Editing a minibinder against a ferric siderophore reductase domain protein

The target was a ferric siderophore reductase C-terminal domain-containing protein.

Target sequence: MTTHQVEQSPSSVGAPPCLSSWLRLGRAFPDLRIHHAAPRTGPGWTTAAALAGDRAALDAMIAFDERLGLDLYGTPSRPDVTAGFSLHRYAWPVALAFTLPWLLERRVPLLPVDRVSINRTTGELTARPAGFHCLPDDPAAGRPDALVVPDRPALDAALRTALAEHFTPLLAAFRPAVRRGPRTLWALVTDDVVDGLWYAAGLLGEEPRAVAELTALLTGDAAAAPFVGTPGFREPDASDSEAPTPTPTQAPTEAPTQAAIPARTRTRVSCCLYYTVRPAELCVSCPRAK

Starting binder sequence: MTPEEKKEVRKHLRKILREVKRELDEVLDENEAVDEKFEEILDGLIDNDSPLGKEVRKLEFKVEAFFDRRIGAYQKLINELRAKIRELRR

Backbone model:
């Protein structure tokens, strides 16, 4: 009752509908920049469409991650692990292009694979939405590219659909290299959706809201398909809890780790396979620890 | 060792390396097949968070650990064979 949603910035006046959220992220986390732009193909760039439809493009990205893994861990990784790390490093920043405007602006961009490109060397993405979903009271609801939905449950459904439409062709392309079934691949994507937004929201001072809204997005019914499981957030035990060790499988273009981790923790749905490169360690969210 | 002896040893090590890589690929195929069987079981459950669903997921992780030990052993041997072949080129 005491909290009313503050009307968001007038960024809806003439500006692209999701750009304000992406710019806010870039100020808090300069290693990841999301540009409102058409897909790029120059040096260092690959399009999401090429990753989904051109095996040579996908193989090149996995080879980039093999070289990165050798530099980080000093030994060649298992080929299936390298492909899984490559999917992880693609998925978490790309999912943020969808989830951050949803969290901050109540806007869901439509970003099929022909609307996105990435640069793994620089941590840059382009995204040119084909349209966006919003609520009836959004100042941008009158725009010709707006697709108004009636309420928050419908907006959440639109987010799940938009993410699923983007990732479905990517997972089909990755599957022969990761060598896992579709449920496992969707569990990996689900974890990246959660971890990406959770981390970004922490940097922006929005962590409790992100936790509540991710839990509502991914809990409670079969309508969450194809996503798998729940976010698994837990409050820390005050007696002898310690901050979890950050996940070190991340490249410089991934969410950075902080020196001290907030008290809240979670359990991943999927195994990140970090222990295959650091055998004495489990990642901070490891489901194998249970 | 003479240069001829080094060349002959490298030739044999490359043959062994190819065989170990073939075996690793077969174990990876087996791991994938088992993962898919667990997916079928979980997809057939009404509630994956039920006690039965939790037991299935725990068993899945145990079986994966067994495969991971096998896969890891092959990868370690591959790494050692590659390192020895490189050493014998010098």
């Amino acid at each position: 009752m005491t909290t009313h949603q503050v009307e968001q910035s007038p960024s809806s006046v003439g500006a692209p509908p999701c750009l304000s959220s992406w710019l806010r992220l870039g100020r808090a986390f300069p290693d990841l920049r999301i540009h409102h732009a058409a897909p790029r193909t120059g040096p260092g760039w690959t399009t999401a469409a090429a990753l989904a439809g051109d095996r040579a493009a996908l193989d090149a990205m996995i080879a980039f991650d093999e070289r990165l893994g050798l530099d980080l861990y000093g030994t060649p990784s298992r080929p299936d692990v390298t492909a899984g790390f490559s999917l992880h490093r693609y998925a978490w920043p790309v999912a943020l292009a969808f989830t951050l405007p949803w969290l901050l602006e109540r806007r869901v961009p439509l970003l099929p694979v022909d609307r996105v490109s990435i640069n793994r060397t620089t941590g840059e993405l382009t995204a040119r939405p084909a349209g966006f979903h919003c609520l009836p009271d959004d100042p941008a609801a009158g725009r010709p590219d707006a697709l108004v939905v009636p309420d928050r449950p419908a907006l959440d459904a639109a987010l799940r659909t938009a993410l699923a439409e983007h990732f479905t062709p990517l997972l089909a392309a990755f599957r022969p290299a990761v060598r896992r079934g579709p449920r496992t691949l969707w569990a990996l994507v689900t974890d990246d959706v959660v971890d990406g937004l959770w981390y970004a929201a922490g940097l922006l001072g929005e962590e409790p809201r992100a936790v509540a809204e991710l839990t509502a997005l991914l809990t409670g019914d079969a309508a969450a398909a194809p996503f798998v499981g729940t976010p698994g957030f837990r409050e820390p035990d005050a007696s002898d809890s310690e901050a979890p060790t950050p996940t070190p499988t991340q490249a410089p273009t991934e969410a950075p780790t902080q020196a001290a981790i907030p008290a809240r923790t979670r359990t991943r749905v999927s195994c990140c396979l970090y222990y295959t490169v650091r055998p004495a360690e489990l990642c901070v969210s490891c489901p194998r620890a249970k | 060792m003479t240069p001829e002896e080094k060349k002959e040893v490298r030739k044999h090590l490359r043959k062994i390396l190819r065989e170990v890589k073939r075996e690793l690929d077969e174990v990876l195929d087996e791991n994938e097949a088992v993962d898919e069987k667990f997916e079928e079981i979980l997809d057939g459950l009404i509630d994956n968070d039920s006690p039965l669903g939790k037991e299935v997921r725990k068993l899945e992780f145990k079986v994966e650990a067994f495969f991971d030990r096998r896969i890891g052993a092959y990868q370690k041997l591959i790494n050692e064979l590659r390192a020895k072949i490189r050493e014998l080129r010098r």

All structures and binding effects here were predicted by computation, and none was measured.

The first round made D25E, E32Q and D43R in the binder's first helix. D25 had formed a salt bridge with target R179, E32 had lain against R179 and R180, and D43 had paired with R183. The prediction for this set was unfavorable, and the variant could not be placed reliably on the target. Removing acids and adding an arginine probably suited this arginine-rich surface poorly.

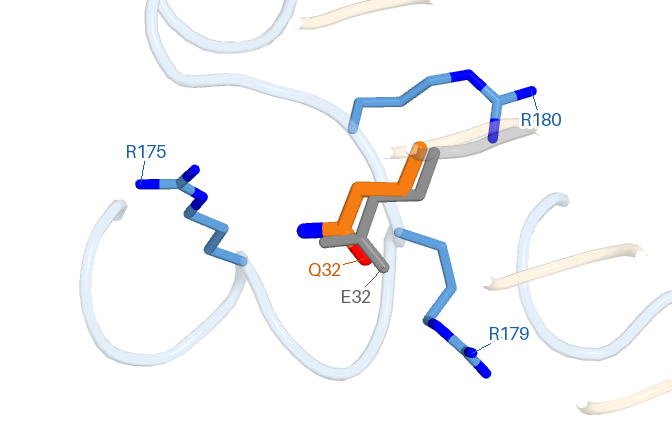
Binder E32Q near target R175, R179 and R180, with the old side chain gray, the new one orange and target residues blue. Only one of the repeated predictions is pictured each time, with dashes for its possible hydrogen bonds; the text follows the consensus of the predictions, so the two can differ.

Round two returned to the starting design with N31Q, D35N and L42W. N31 had grazed target R180, D35 had hydrogen-bonded to T184 and the G181 backbone, and L42 had rested on R183. The outcome was a predicted loss of binding, with no dependable pose. Neutralizing D35 may have weakened its hydrogen bonds, or tryptophan may have been too bulky.

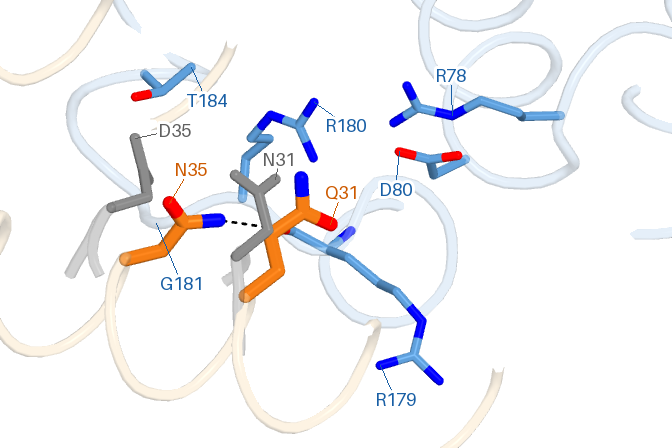
Binder D35N and N31Q with target R78, D80, R179, R180, G181 and T184.

Round three combined E32Q, E36T and A65W. E32 had sat against target R179 and R180, E36 had made a salt bridge with R175, and A65, on the second helix, had just reached R288. Together the edits reduced modelled binding and left the placement uncertain. Threonine could not have replaced the charge pairing with R175, which was one plausible cost.

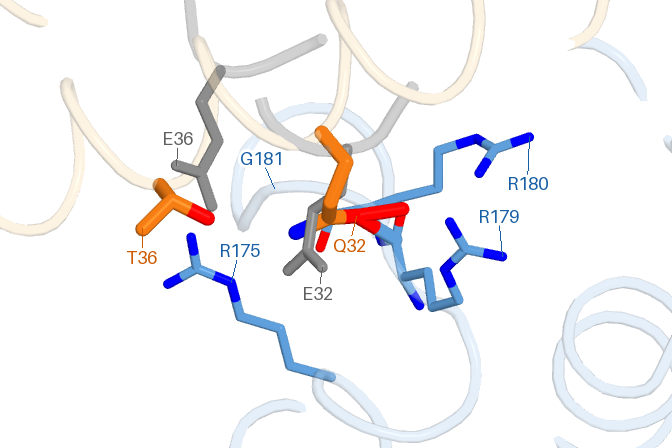
Binder E32Q and E36T with target R175, R179, R180 and G181.

Round four brought N31F, L42F and R57Q. N31 had only skimmed target R180, L42 had packed against R183, and R57 had had no consistent partner. After these edits, the binder was expected to gain affinity, and it became the parent. F31 lay on R180, F42 lay on R183, and Q57 brushed R183 and V269. Binder N48 and E60 also engaged R183, while E39 lost its backbone hydrogen bonds to R183 and T184. Aromatic rings stack well on arginine, and removing R57 may have eased repulsion, but the contributions could not be separated.

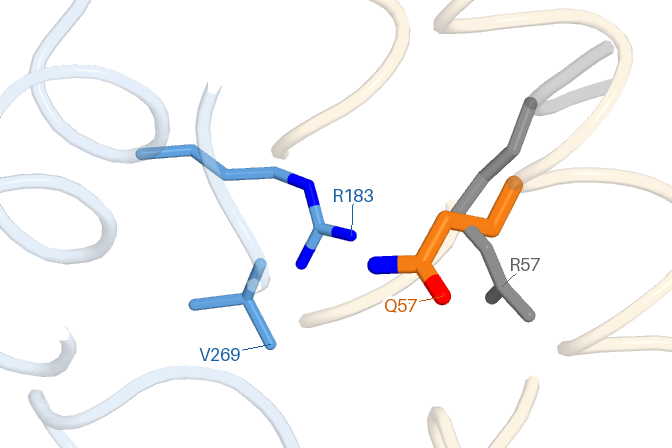
Binder R57Q with target R183 and V269.

Round five tried D35F, E36Q and F61D on that parent. D35 had hydrogen-bonded to target G181 and T184, E36 had paired with R175, and F61 had covered V269 and P287. The computed effect was strongly unfavorable, and no convincing complex emerged. The set put a ring at a polar site and a charge at a hydrophobic one, and either mismatch could have been responsible.

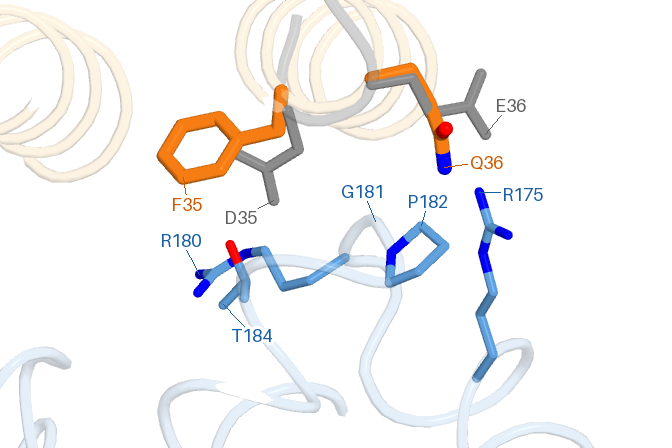
Binder D35F and E36Q, laid onto the parent's pose, with target R175, R180, G181, P182 and T184.

Round six changed only F61, the ring against target V269 and P287, with F61P. The result was a large predicted loss of binding, without a trustworthy pose. Proline both removed the ring and took away a backbone hydrogen-bond donor within the second helix, so lost packing and a distorted helix were both likely explanations.

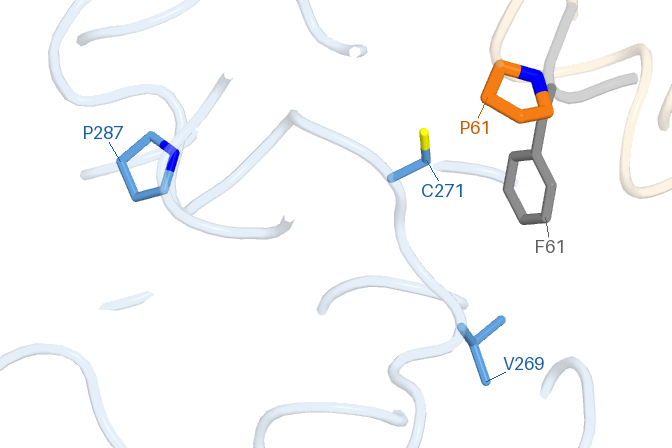
Binder F61P with target V269, C271 and P287.

Round seven made I71L, where the isoleucine had leaned on target R78. This edit boosted predicted binding and was carried forward. Leucine still packed against R78. Further along the binder helix, Q75 picked up target S77 and N79 gained a hydrogen bond to the P76 backbone, although D68 lost a backbone hydrogen bond with R78. Leucine is more comfortable in a helix than the beta-branched isoleucine, and may have let this stretch settle against the target loop.

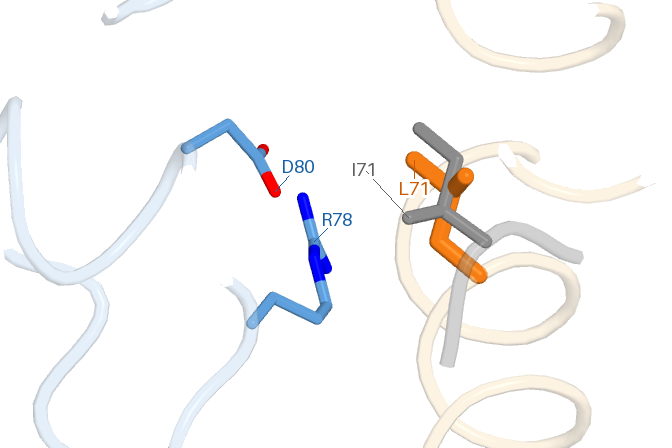
Binder I71L with target R78 and D80.

Round eight combined F31Y, E39N and L71D. F31 had packed on target R180, E39 on P182 and R183, and L71 on R78. The variant was expected to fall far below the parent in affinity, and its docking was unresolved. Aspartate beside an arginine might have looked attractive, but position 71 had been providing nonpolar contact. Losing the charge at 39 could also have hurt.

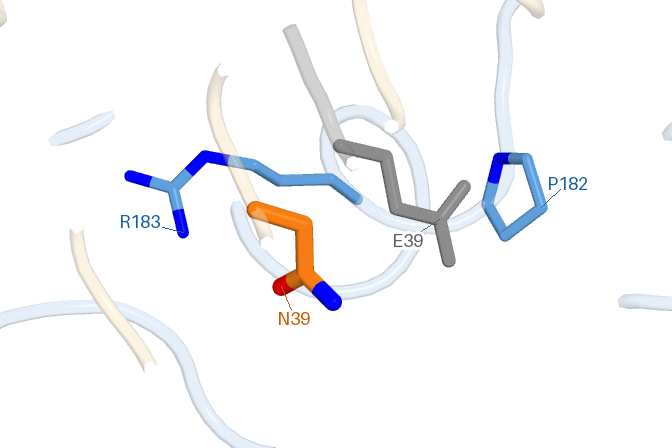
Binder E39N with target P182 and R183.

Round nine introduced E32I, D35Q and E64W. In this parent, E32 had paired with target R175 and lain along R179 and R180. D35 and E64 had both formed salt bridges with R180, and D35 had kept its bonds to G181 and T184. The prediction was unfavorable. The binder shifted, with W64 on target T184 and A187, Q35 hydrogen-bonded to R180, and I32 making only glancing contacts. Binder E36 lost R175, and L28 lost D80. The new contacts apparently did not repay the loss of the acidic network.

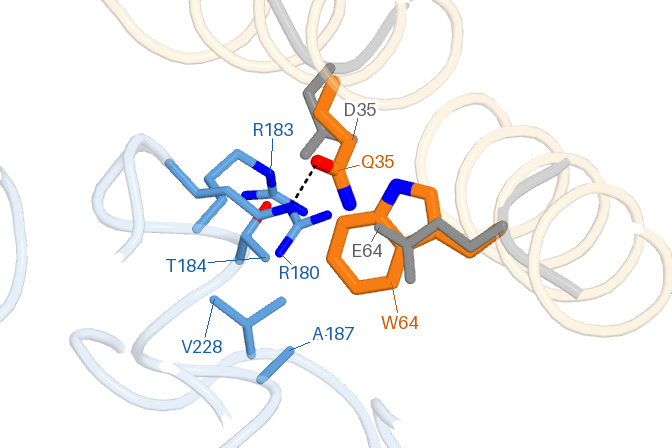
Binder E64W and D35Q, with the old binder laid onto the new pose, near target R180, R183, T184, A187 and V228.

Round ten made E39Y, F61S and N79R. E39 had rested on target P182 and R183, F61 on P287, and N79 on P76, whose backbone it also hydrogen-bonded. The outcome was a steep drop in modelled binding, and no pose could be trusted. Serine removed the ring at 61, as in earlier rounds, but disturbing separate patches at once left the blame unclear.

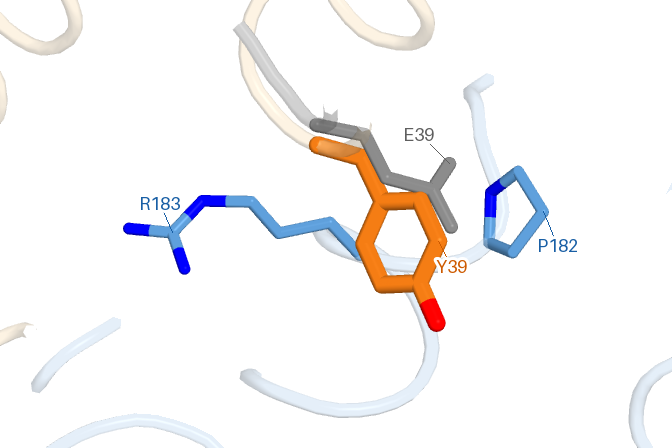
Binder E39Y, laid onto the parent's pose, with target P182 and R183.

Round eleven tested L28G, at a leucine that had packed against target D80 and R179. The edit reduced predicted binding. Glycine scarcely reached R179, and binder E32, a turn away, lost its R175 salt bridge and its packing on R180. The leucine probably both filled space and steadied its neighbors, and glycine may also have loosened the helix.

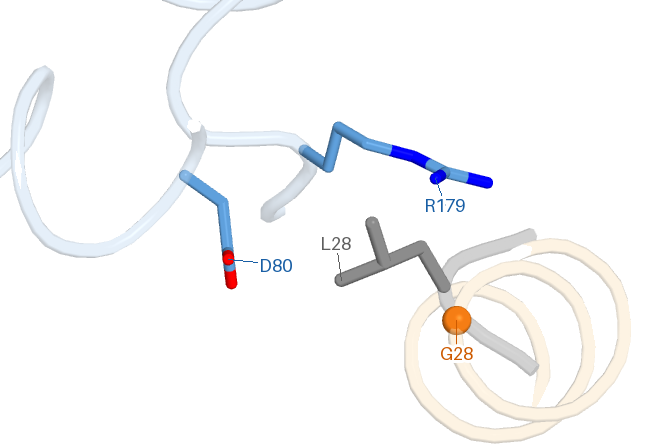
Binder L28G with target D80 and R179.

Round twelve combined F31Q, E32S and E39M. F31 had lain on target R180, E32 had contacted R175, R179 and R180, and E39 had sat against P182 and R183. Afterward, the binder was expected to have less affinity than the parent. Q31 kept the R180 contact and added a hydrogen bond, and M39 preserved the old packing, but S32 only grazed R179. Serine's short reach was the most visible deficit, though the lost ring and charges may have mattered too.

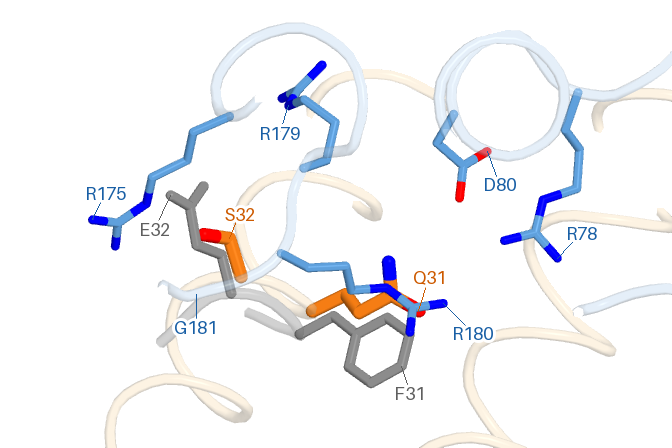
Binder E32S and F31Q with target R78, D80, R175, R179, R180 and G181.

Round thirteen brought E32M, E39D and E60H. E32 had paired with target R175 and packed on R179 and R180, E39 had touched P182 and R183, and E60 had formed a salt bridge with R183. The prediction was favorable, and this became the parent. M32 lay across R175, R179 and R180, D39 hydrogen-bonded to the R183 backbone, and H60 lightly touched T184. Binder L24 reached target P79, and Q57 bonded to R183 as N48 let go. Methionine's long, nonpolar chain may have suited the arginine stems better than polar glutamine or the shorter isoleucine and serine, while aspartate kept the charge at 39 with a different reach. Neither edit was tested alone.

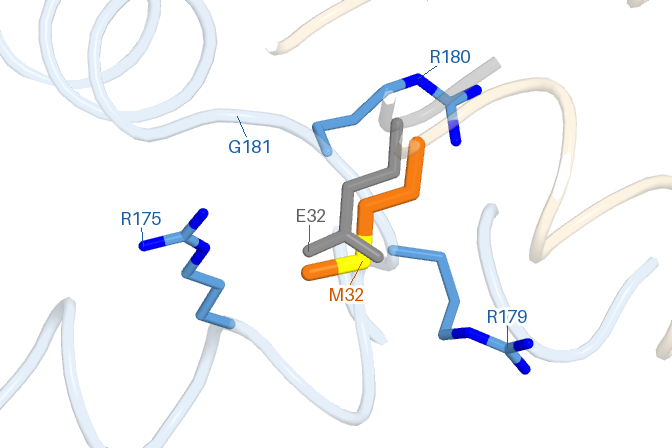
Binder E32M with target R175, R179, R180 and G181.

Round fourteen made L71A, trimming the side chain that lay against target R78. The outcome was no real change in predicted binding, so leucine stayed. Alanine still touched R78, and binder D68 regained its backbone hydrogen bond there, while L24 lost target P79. Bulk thus seemed dispensable, and the earlier advantage over isoleucine may have reflected helix preference, which alanine shares with leucine and aspartate lacks.

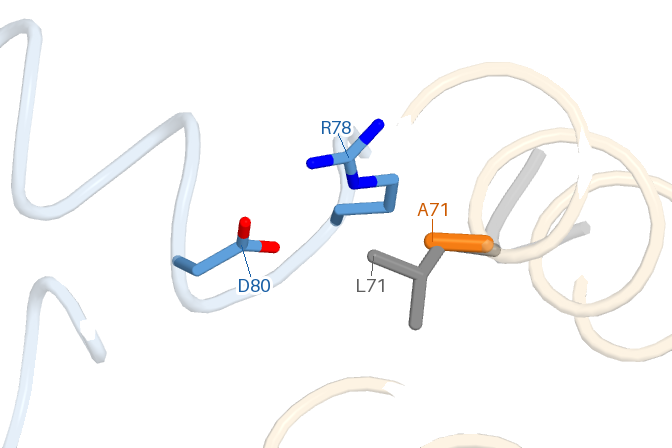
Binder L71A with target R78 and D80.

Round fifteen tested N79A, at the asparagine that had packed on target P76 and hydrogen-bonded to its backbone. The edit sharply reduced predicted binding. Alanine made no lasting contact, binder Q75 lost target S77, and L24 lost target P79. The asparagine's amide probably pinned this end of the helix to the loop.

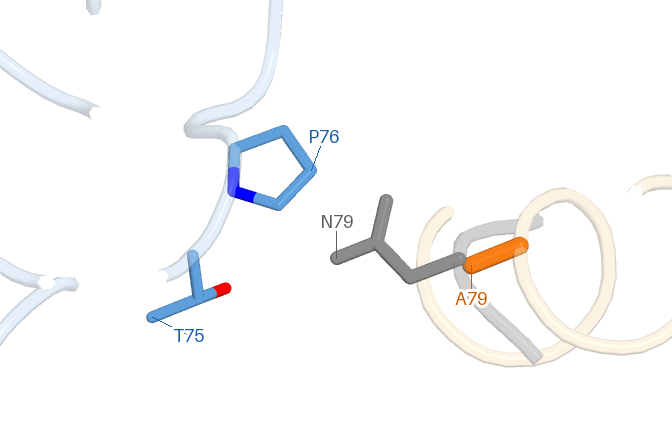
Binder N79A with target T75 and P76.

The best design was the one from round thirteen, carrying N31F, E32M, E39D, L42F, R57Q, E60H and I71L. It had a confidently modelled interface and was predicted to bind far better than the start.

Final binder sequence: MTPEEKKEVRKHLRKILREVKRELDEVLDEFMAVDEKFDEIFDGLIDNDSPLGKEVQKLHFKVEAFFDRRLGAYQKLINELRAKIRELRR

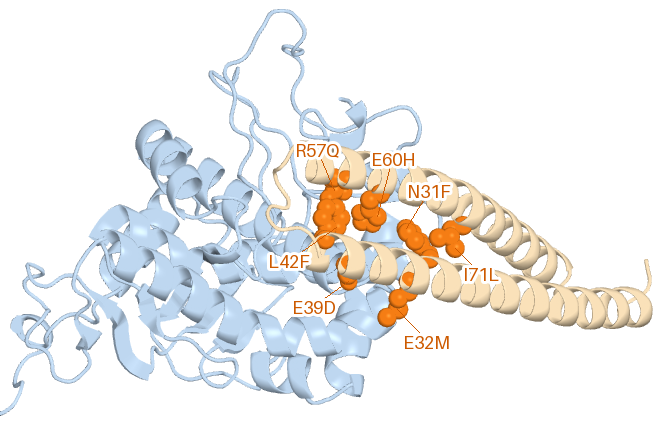
The final complex, with the target pale blue, the binder pale orange and the side chains that differ from the start as orange spheres.

Overall, the predictions favored a binder that met the target's arginines with both charge and nonpolar surface. The acids at binder positions 25 and 29 paired with target R179, E36 with R175, E64 with R288, and D68 with R78, R180 and R288. Aspartates at 35 and 39 supplied hydrogen bonds to the G181 to T184 stretch. Around these, the favored design placed leucine at 28, methionine at 32 and phenylalanine at 31 and 42 against the arginine side chains, with glutamine at 57 bonding to R183. Most of those choices were tested only in groups.

Single edits gave firmer support for keeping L28 against target D80 and R179, F61 against P287, and N79 against P76, and for leucine or alanine at 71. The predictions argued against glycine at 28, proline at 61 and alanine at 79, and more tentatively against replacing D35 or E36, shrinking 32, or putting a polar residue at 61 or an acid at 71.